# Side-chain swaps in a minibinder against an AcrR-family regulator

The target is an AcrR-family DNA-binding transcriptional regulator from Actinomycetes.

Target sequence: MIQTLRSDARDNRERILAAARELFAAEGLDVPMREIARRADVGPATLYRRFPTKESLVTEAFEEQNQACSQAVDRALADPDPGRGFRGLIEQIFELHARDRGFTAAFLAAYPQAIDRAAAMEHGYRGVAVLAARAKAAGELRPDFTVEDFVLVMRANSGLRPDESRRFAALAIQGFRP

Starting binder: GIPEMRKALKDANLSPHQKKFMKKALDELEAKYGAAKAGGDSPAGKAAMAEVEELKKAYMFLLKQFEEQFPVPN

The predicted pose of the binder on its target:
């Protein structure tokens, strides 16, 4: 049973972040660092070596959520079928935000200066705008759809369980038909 | 159009960092507009212009969202 030092470090980071996301979603940001270390099956020294503060851990957990959302947008833009791309984006983003369970809102309230929120929001909204234009041109999206409507349904999706969010995504997609 | 959007950005109650970022986004949108306009009435030009028009709406909405969520202290 031999592992490289680089492999061990990558495994520890991933375990810590996965444990942190689960605990933050279930219990909020007040979860003690040692509880996160225990769930991740790492020693406290290992946790603090990688994440010197709770803020650094919470920030990286948020960055991973943001990257997942950004990747969903990029995947949808790459889909040659713009109707399918738009619907897939709704489904993926709604599921990601349902799993968030208020983590993003709590993070932004606690650490309003920690991230460049402007860049994250701009990328997402730009992607939705382009997808909407393409889906409209294909006759697969109602002509009066706007990015504001997307934000409206995202707000309504907040707090739903993943199963509820999947159902709501289907209803929203139906409501956006031409 | 874009001149009005640049005035809105200049007048926005945003931090210097946010204004710098939003200026870069607007510069990119303006370049996309120029490329779309060069396509004229061709199907590709019309499609590109439709994207630009949606991007203008998204930009103005985002600018409003930033003012509401990240107010700069007076």
């Amino acid at each position: 049973m031999i592992q490289t030092l680089r492999s061990d470090a990558r495994d520890n980071r991933e375990r810590i972040l996965a444990a942190a996301r689960e605990l933050f979603a279930a219990e909020g940001l007040d979860v003690p660092m040692r509880e996160i270390a225990r769930r991740a099956d790492v020693g406290p020294a290992t946790l603090y070596r990688r994440f010197p503060t709770k803020e650094s851990l919470v920030t990286e957990a948020f960055e991973e959520q943001n990257q997942a959302c950004s990747q969903a947008v990029d995947r949808a833009l790459a889909d040659p079928d713009p109707g399918r791309g738009f619907r897939g984006l709704i489904e993926q983003i709604f599921e990601l935000h349902a799993r968030d369970r208020g983590f993003t809102a709590a993070f932004l309230a606690a650490y309003p200066q920690a991230i460049d929120r402007a860049a994250a929001m701009e990328h997402g909204y730009r992607g939705v705008a382009v997808l909407a234009a393409r889906a409209k041109a294909a006759g697969e999206l109602r002509p009066d759809f706007t990015v504001e409507d997307f934000v409206l349904v995202m707000r309504a999706n907040s707090g739903l369980r993943p199963d509820e969010s999947r159902r709501f995504a289907a209803l929203a997609i139906q409501g956006f038909r031409p | 159009g874009i001149p009005e959007m640049r005035k809105a950005l200049k007048d926005a109650n945003l931090s210097p960092h946010q204004k710098k970022f939003m200026k870069k986004a607007l510069d990119e949108l303006e370049a996309k507009y120029g490329a779309a306009k060069a396509g004229g009435d061709s199907p590709a030009g019309k499609a590109a212009m439709a994207e630009v028009e949606e991007l203008k709406k998204a930009y103005m909405f985002l600018l409003k969202q930033f003012e509401e969520q990240f107010p700069v202290p007076n």

None of these binders has been made or tested, so every structure and binding effect is a prediction.

## 1. F61L

Suppose the starting binder carries F61L in helix 3: is it a poorer binder? Yes, far poorer, by prediction. F61 rests against target Y125, V147, E148 and V151, while the leucine design has no reliable placement. The smaller side chain probably cannot fill the ring's space.

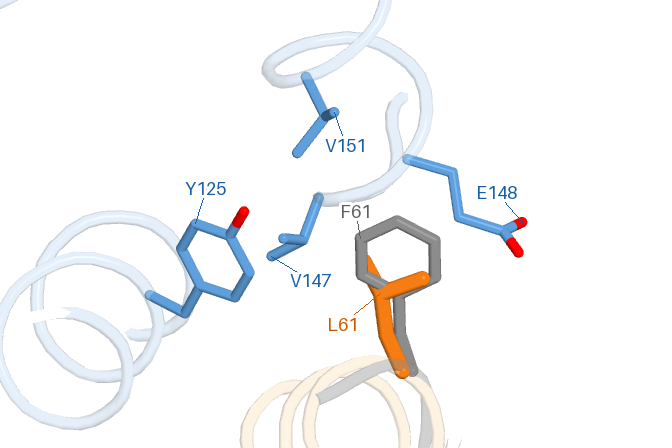
F61L overlaid on the earlier pose, with the old side chain gray, the new one orange, and target Y125, V147, E148 and V151 blue. Dashes in these pictures mark polar contacts in a single prediction; the discussion ignores those that don't recur across predictions.

## 2. H17K

Is H17K, in helix 2, affinity-enhancing, affinity-reducing or neutral? It is predicted to enhance affinity, and joins the working design. H17 hydrogen-bonds to target D116, whereas K17 has no steady partner. Binder A25 also loses target E122, and binder F61 loses target V147. These contacts do not explain the gain, though lysine's positive charge may suit the acidic D116 nearby.

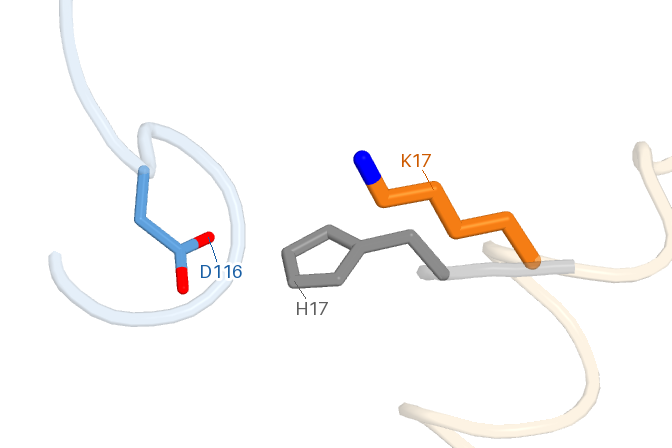
H17K beside target D116.

## 3. E54F

What is your call on E54F in helix 3: keep, cut or indifferent? Cut, as predicted binding is far worse. E54 lies against target A129 and A133 and forms a salt bridge with K136. With phenylalanine, the binder's position becomes uncertain, plausibly because a bulky, uncharged ring cannot replace that pairing.

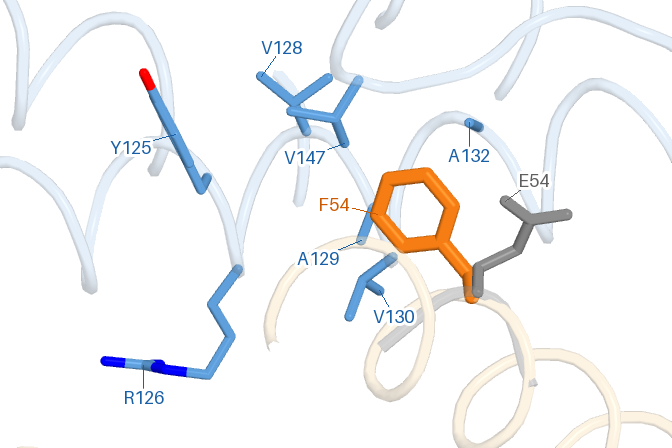
E54F overlaid on the earlier pose, among target residues including Y125, A129 and V130.

## 4. L55R

Does L55R, in helix 3, weaken or strengthen the association? It greatly weakens the modelled association. L55 nestles against target R126, A129 and V130, and no dependable arrangement emerges with arginine. A long, positive side chain likely suits neither the nonpolar patch nor the positive R126.

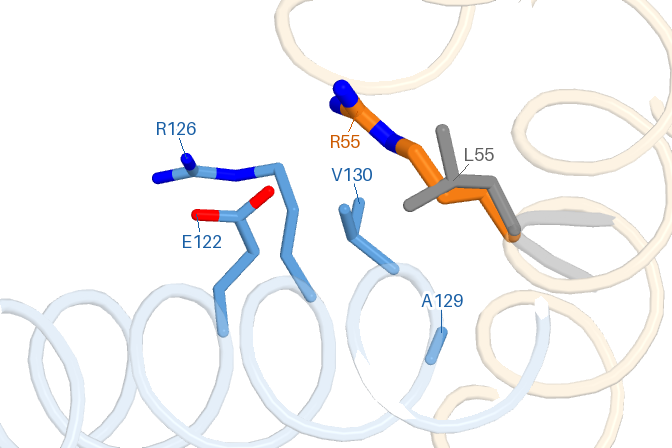
L55R overlaid on the earlier pose, with target E122, R126, A129 and V130.

## 5. F61Q

If the working design takes F61Q, does binding suffer? Yes, it is predicted to suffer badly. F61 meets target Y125, E148 and V151, but the glutamine design cannot be placed with confidence. A polar amide seems a poor substitute for a broad hydrophobic ring.

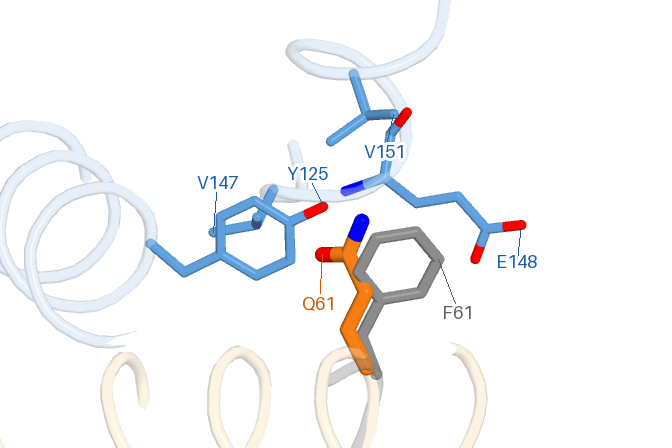
F61Q overlaid on the earlier pose, with target Y125, V147, E148 and V151.

## 6. Q65K

How would you classify Q65K, in helix 3: enhancing, reducing or neutral? It sharply reduces predicted affinity. Q65 only grazes target M121 and Y125, yet lysine leaves the binding arrangement unresolved. Such light contacts do not explain the loss, although a positive charge may be unwelcome here.

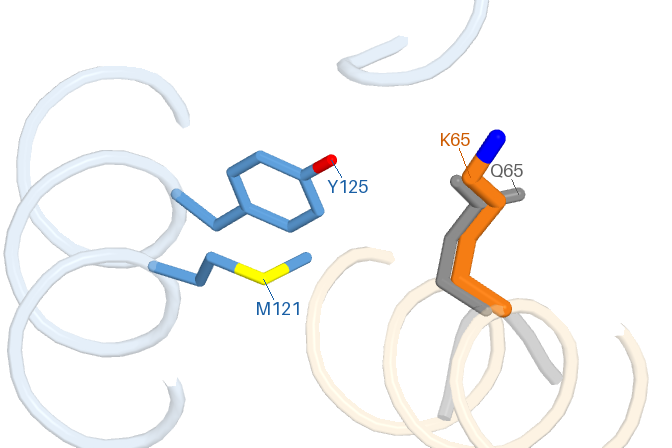
Q65K overlaid on the earlier pose, near target M121 and Y125.

## 7. L62M

Should we keep L62M in helix 3, cut it, or shrug? Cut it, since computed binding falls steeply. L62 touches target M121, E122 and Y125. Methionine loses M121, although binder A25 regains target E122. Leucine's branched shape may fit better than a flexible chain of similar size.

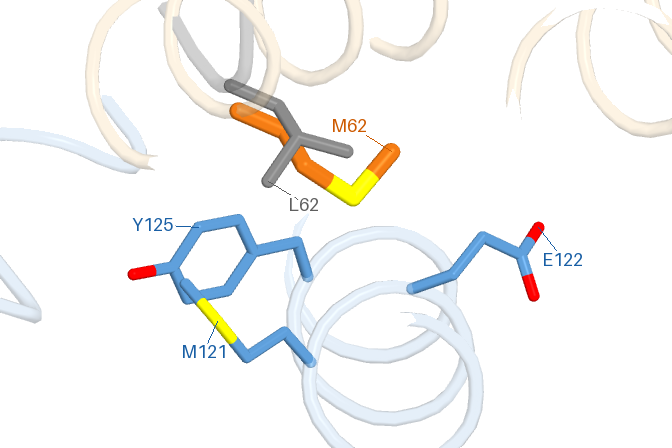
L62M with target M121, E122 and Y125.

## 8. L62K

Does L62K loosen or tighten the binder's hold? It loosens the predicted hold considerably. Lysine keeps target E122 and Y125 and adds a salt bridge to E122, but gives up M121. Binder F66 also loses target M121, and binder Q69 loses its hydrogen bond to target R117. The new charge pair apparently cannot repay those losses.

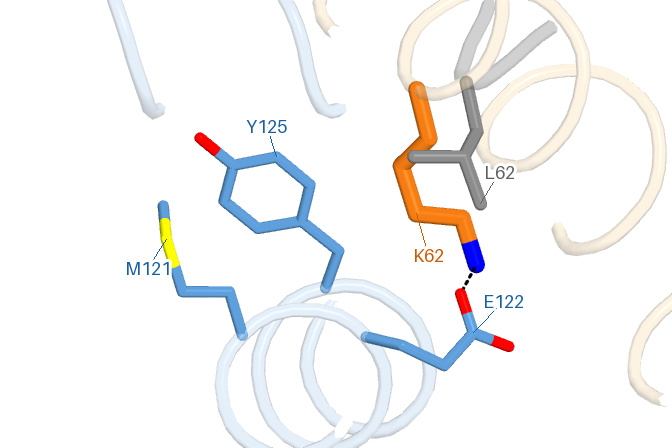
L62K with target M121, E122 and Y125.

## 9. L55M

Suppose L55M is present: would the binder be poorer? Yes, much poorer in the prediction. The binder shifts, and methionine meets target L171 instead of leucine's partners R126, A129 and V130. Binder E51 leaves target V130, and binder K57 moves away from the like-charged target K136. Hydrophobicity alone seems insufficient at 55, which suggests that shape matters too.

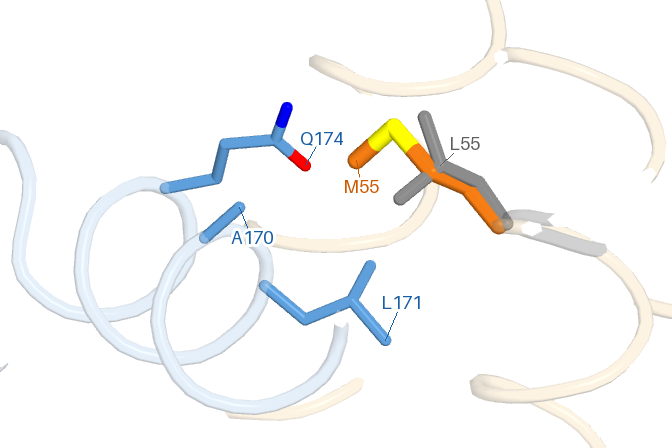
L55M with the old binder overlaid on the new pose, near target A170, L171 and Q174.

## 10. E51I

Does E51I, in helix 3, count as enhancing, reducing or neutral? Reducing, with a large drop in expected affinity. E51 contacts target V130 and A133 and forms a salt bridge with R134. The isoleucine design finds no convincing placement, perhaps because that bridge helps position the helix.

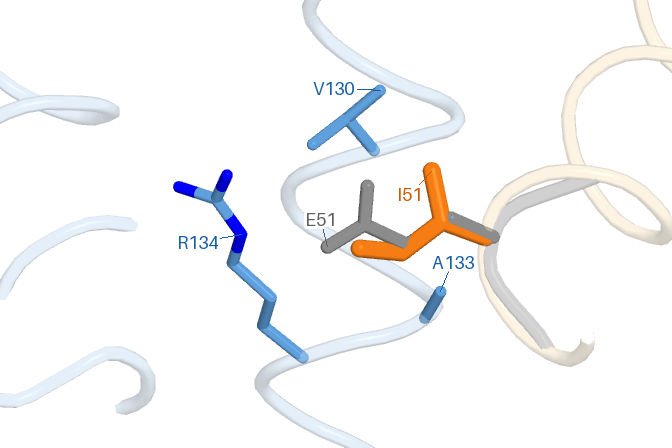
E51I overlaid on the earlier pose, with target V130, A133 and R134.

## 11. L62F

Keep, cut or indifferent on L62F? Cut, because predicted binding worsens. Phenylalanine retains leucine's target partners M121, E122 and Y125 and adds A118, but binder F66 loses target M121. The larger ring may crowd its neighbour, so extra contact at one position need not help the whole.

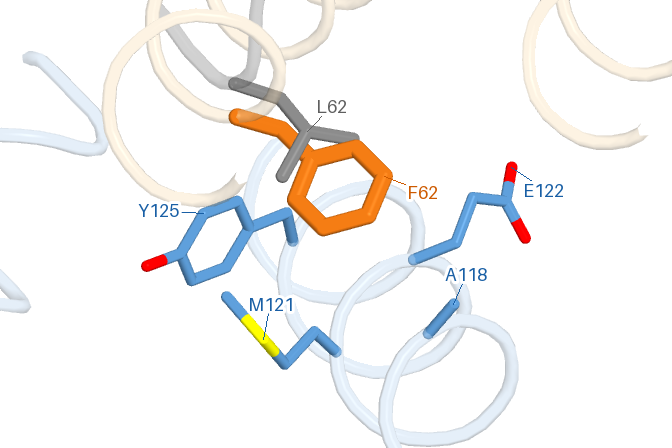
L62F with target A118, M121, E122 and Y125.

## 12. F66L

Does F66L, late in helix 3, weaken or strengthen the association? It strengthens the predicted association and enters the working design alongside H17K. F66 sits against target A118 and M121, whereas leucine meets R117 and A118. Binder Q69 trades its hydrogen bond with target R117 for a packing contact. A smaller hydrophobic residue may let this end of the helix settle more comfortably.

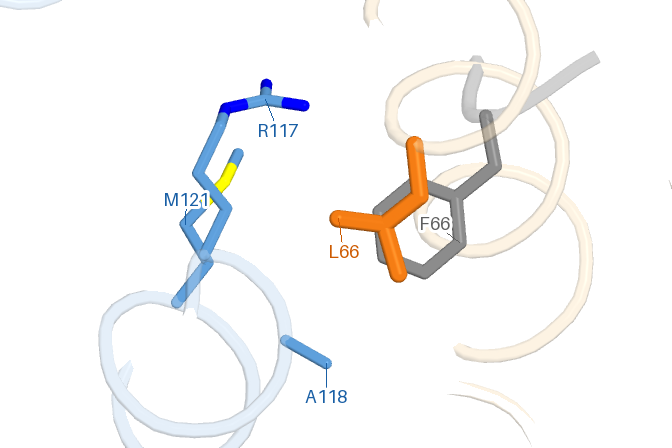
F66L with target R117, A118 and M121.

## 13. K17A

Imagine K17A in the working design: is binding poorer? Yes, it is predicted to be far poorer. K17 merely brushes target D116, yet the alanine design has no trustworthy placement. Direct contact explains little, but a longer-range attraction to D116 would fit lysine's advantage over both histidine and alanine.

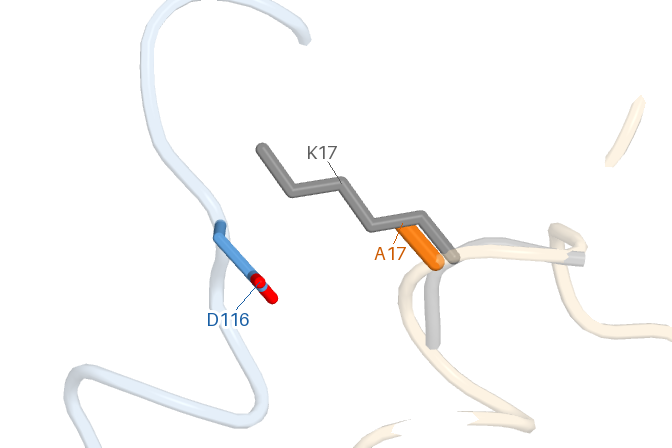
K17A overlaid on the earlier pose, near target D116.

## 14. F61W

Where does F61W belong: enhancing, reducing or neutral? It reduces computed affinity. Tryptophan keeps target Y125, E148 and V151 and also reaches M121 and V147. However, binder A58 loses target V147, and binder L62 loses target Y125. The bigger ring seems to gain contacts at its neighbours' expense.

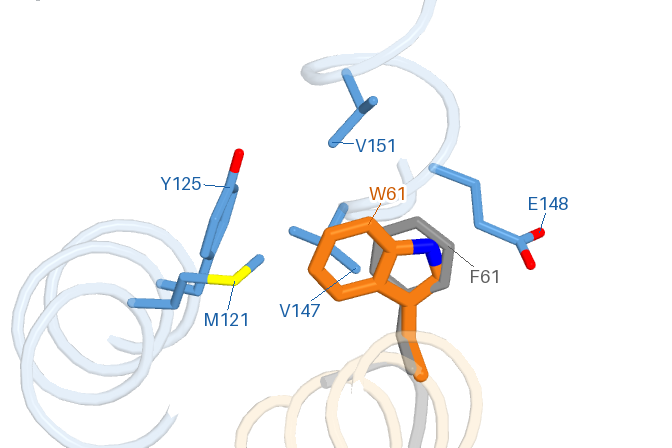
F61W with target M121, Y125, V147, E148 and V151.

## 15. Q18I

What would you do with Q18I in helix 2: keep, cut or neither? Keep it, as predicted binding improves, and the working design now includes it. Q18 skims target D116, while isoleucine rests on A114. Binder K17 and F21 gain target I115, and binder Q65 gains target Y125. In exchange, binder F21 loses target A118, and binder L66 and Q69 lose target R117. A nonpolar side chain plausibly seats helix 2 better on this hydrophobic patch.

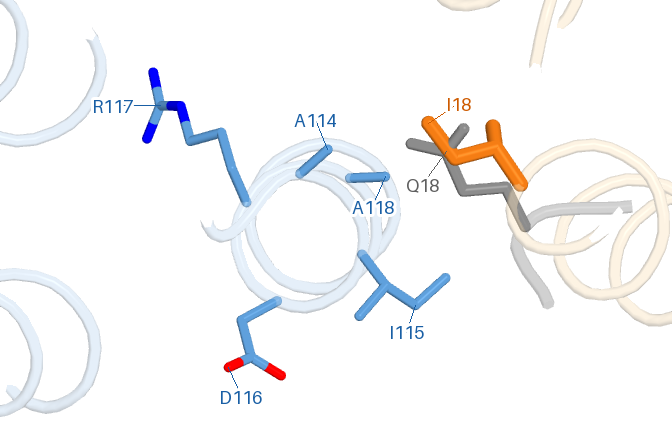
Q18I with target A114, I115, D116, R117 and A118.

## 16. Q65E

Does Q65E weaken or strengthen the association? Neither, as predicted binding is about the same, so the working design retains Q65. Glutamate preserves the contact with target Y125, adds a hydrogen bond to it, and forms a salt bridge with target R155. The cost of stripping water from the charge may offset these gains. The positive R155 could also explain why lysine fares badly here.

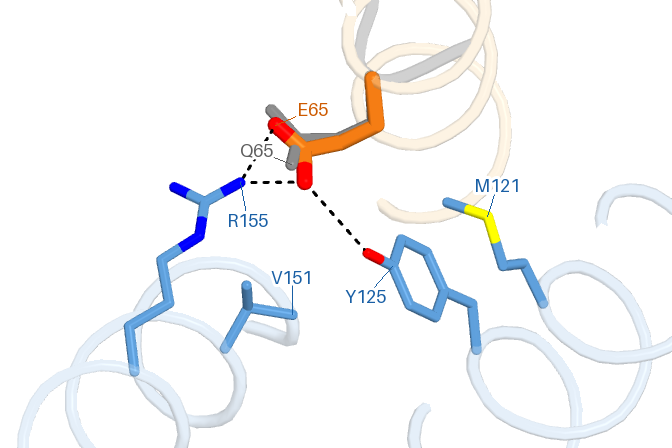
Q65E with target M121, Y125, V151 and R155.

## 17. F61Q

Suppose F61Q is present now, with F66L and Q18I in place: is this a poorer binder? Yes, the prediction is poorer. F61 lies against target Y125, E148 and V151, but the glutamine design docks differently, with Q61 against target F168. This again suggests that the ring helps hold the binder at its site.

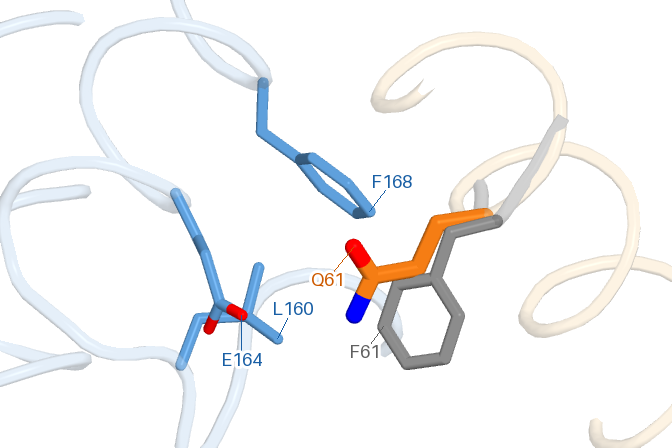
F61Q with the old binder overlaid on the new pose, near target L160, E164 and F168.

## What does this target want?

The best design overall is H17K+Q18I+F66L. Its predicted binding is far better than the starting binder's, and its interface is modelled with confidence.

Final binder: GIPEMRKALKDANLSPKIKKFMKKALDELEAKYGAAKAGGDSPAGKAAMAEVEELKKAYMFLLKQLEEQFPVPN

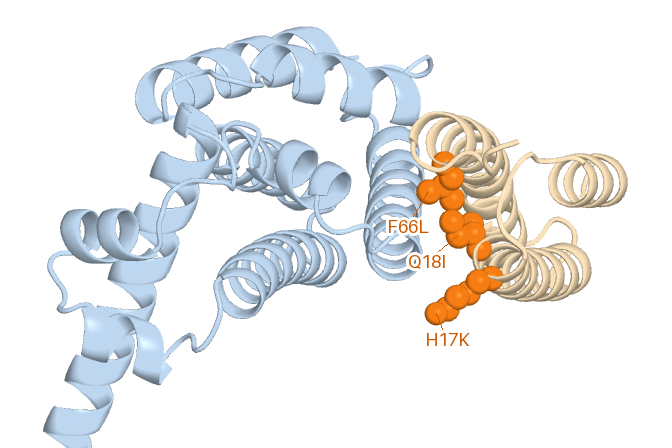
The final complex, with the target pale blue, the binder pale orange, and the side chains from H17K+Q18I+F66L as orange spheres.

The predictions favor a closely fitted hydrophobic face on binder helix 3. Leucine at 55 meets target R126, A129 and V130; phenylalanine at 61 meets target Y125, E148 and V151; and leucine at 62 meets target M121, E122 and Y125. At 66, beside target A118 and M121, leucine is preferred to phenylalanine.

Around that core, they favor glutamates at binder 51 and 54, paired with target R134 and K136, and either glutamine or glutamate at 65. On helix 2, they favor lysine at 17 and isoleucine at 18, against target I115 and A114.

They disfavor replacing those glutamates with hydrophobic residues, putting positive charge at binder 55, 62 or 65, and trimming 17 to alanine. Even conservative swaps at 55, 61 and 62 lower predicted binding, so fit appears to matter more there than added contacts.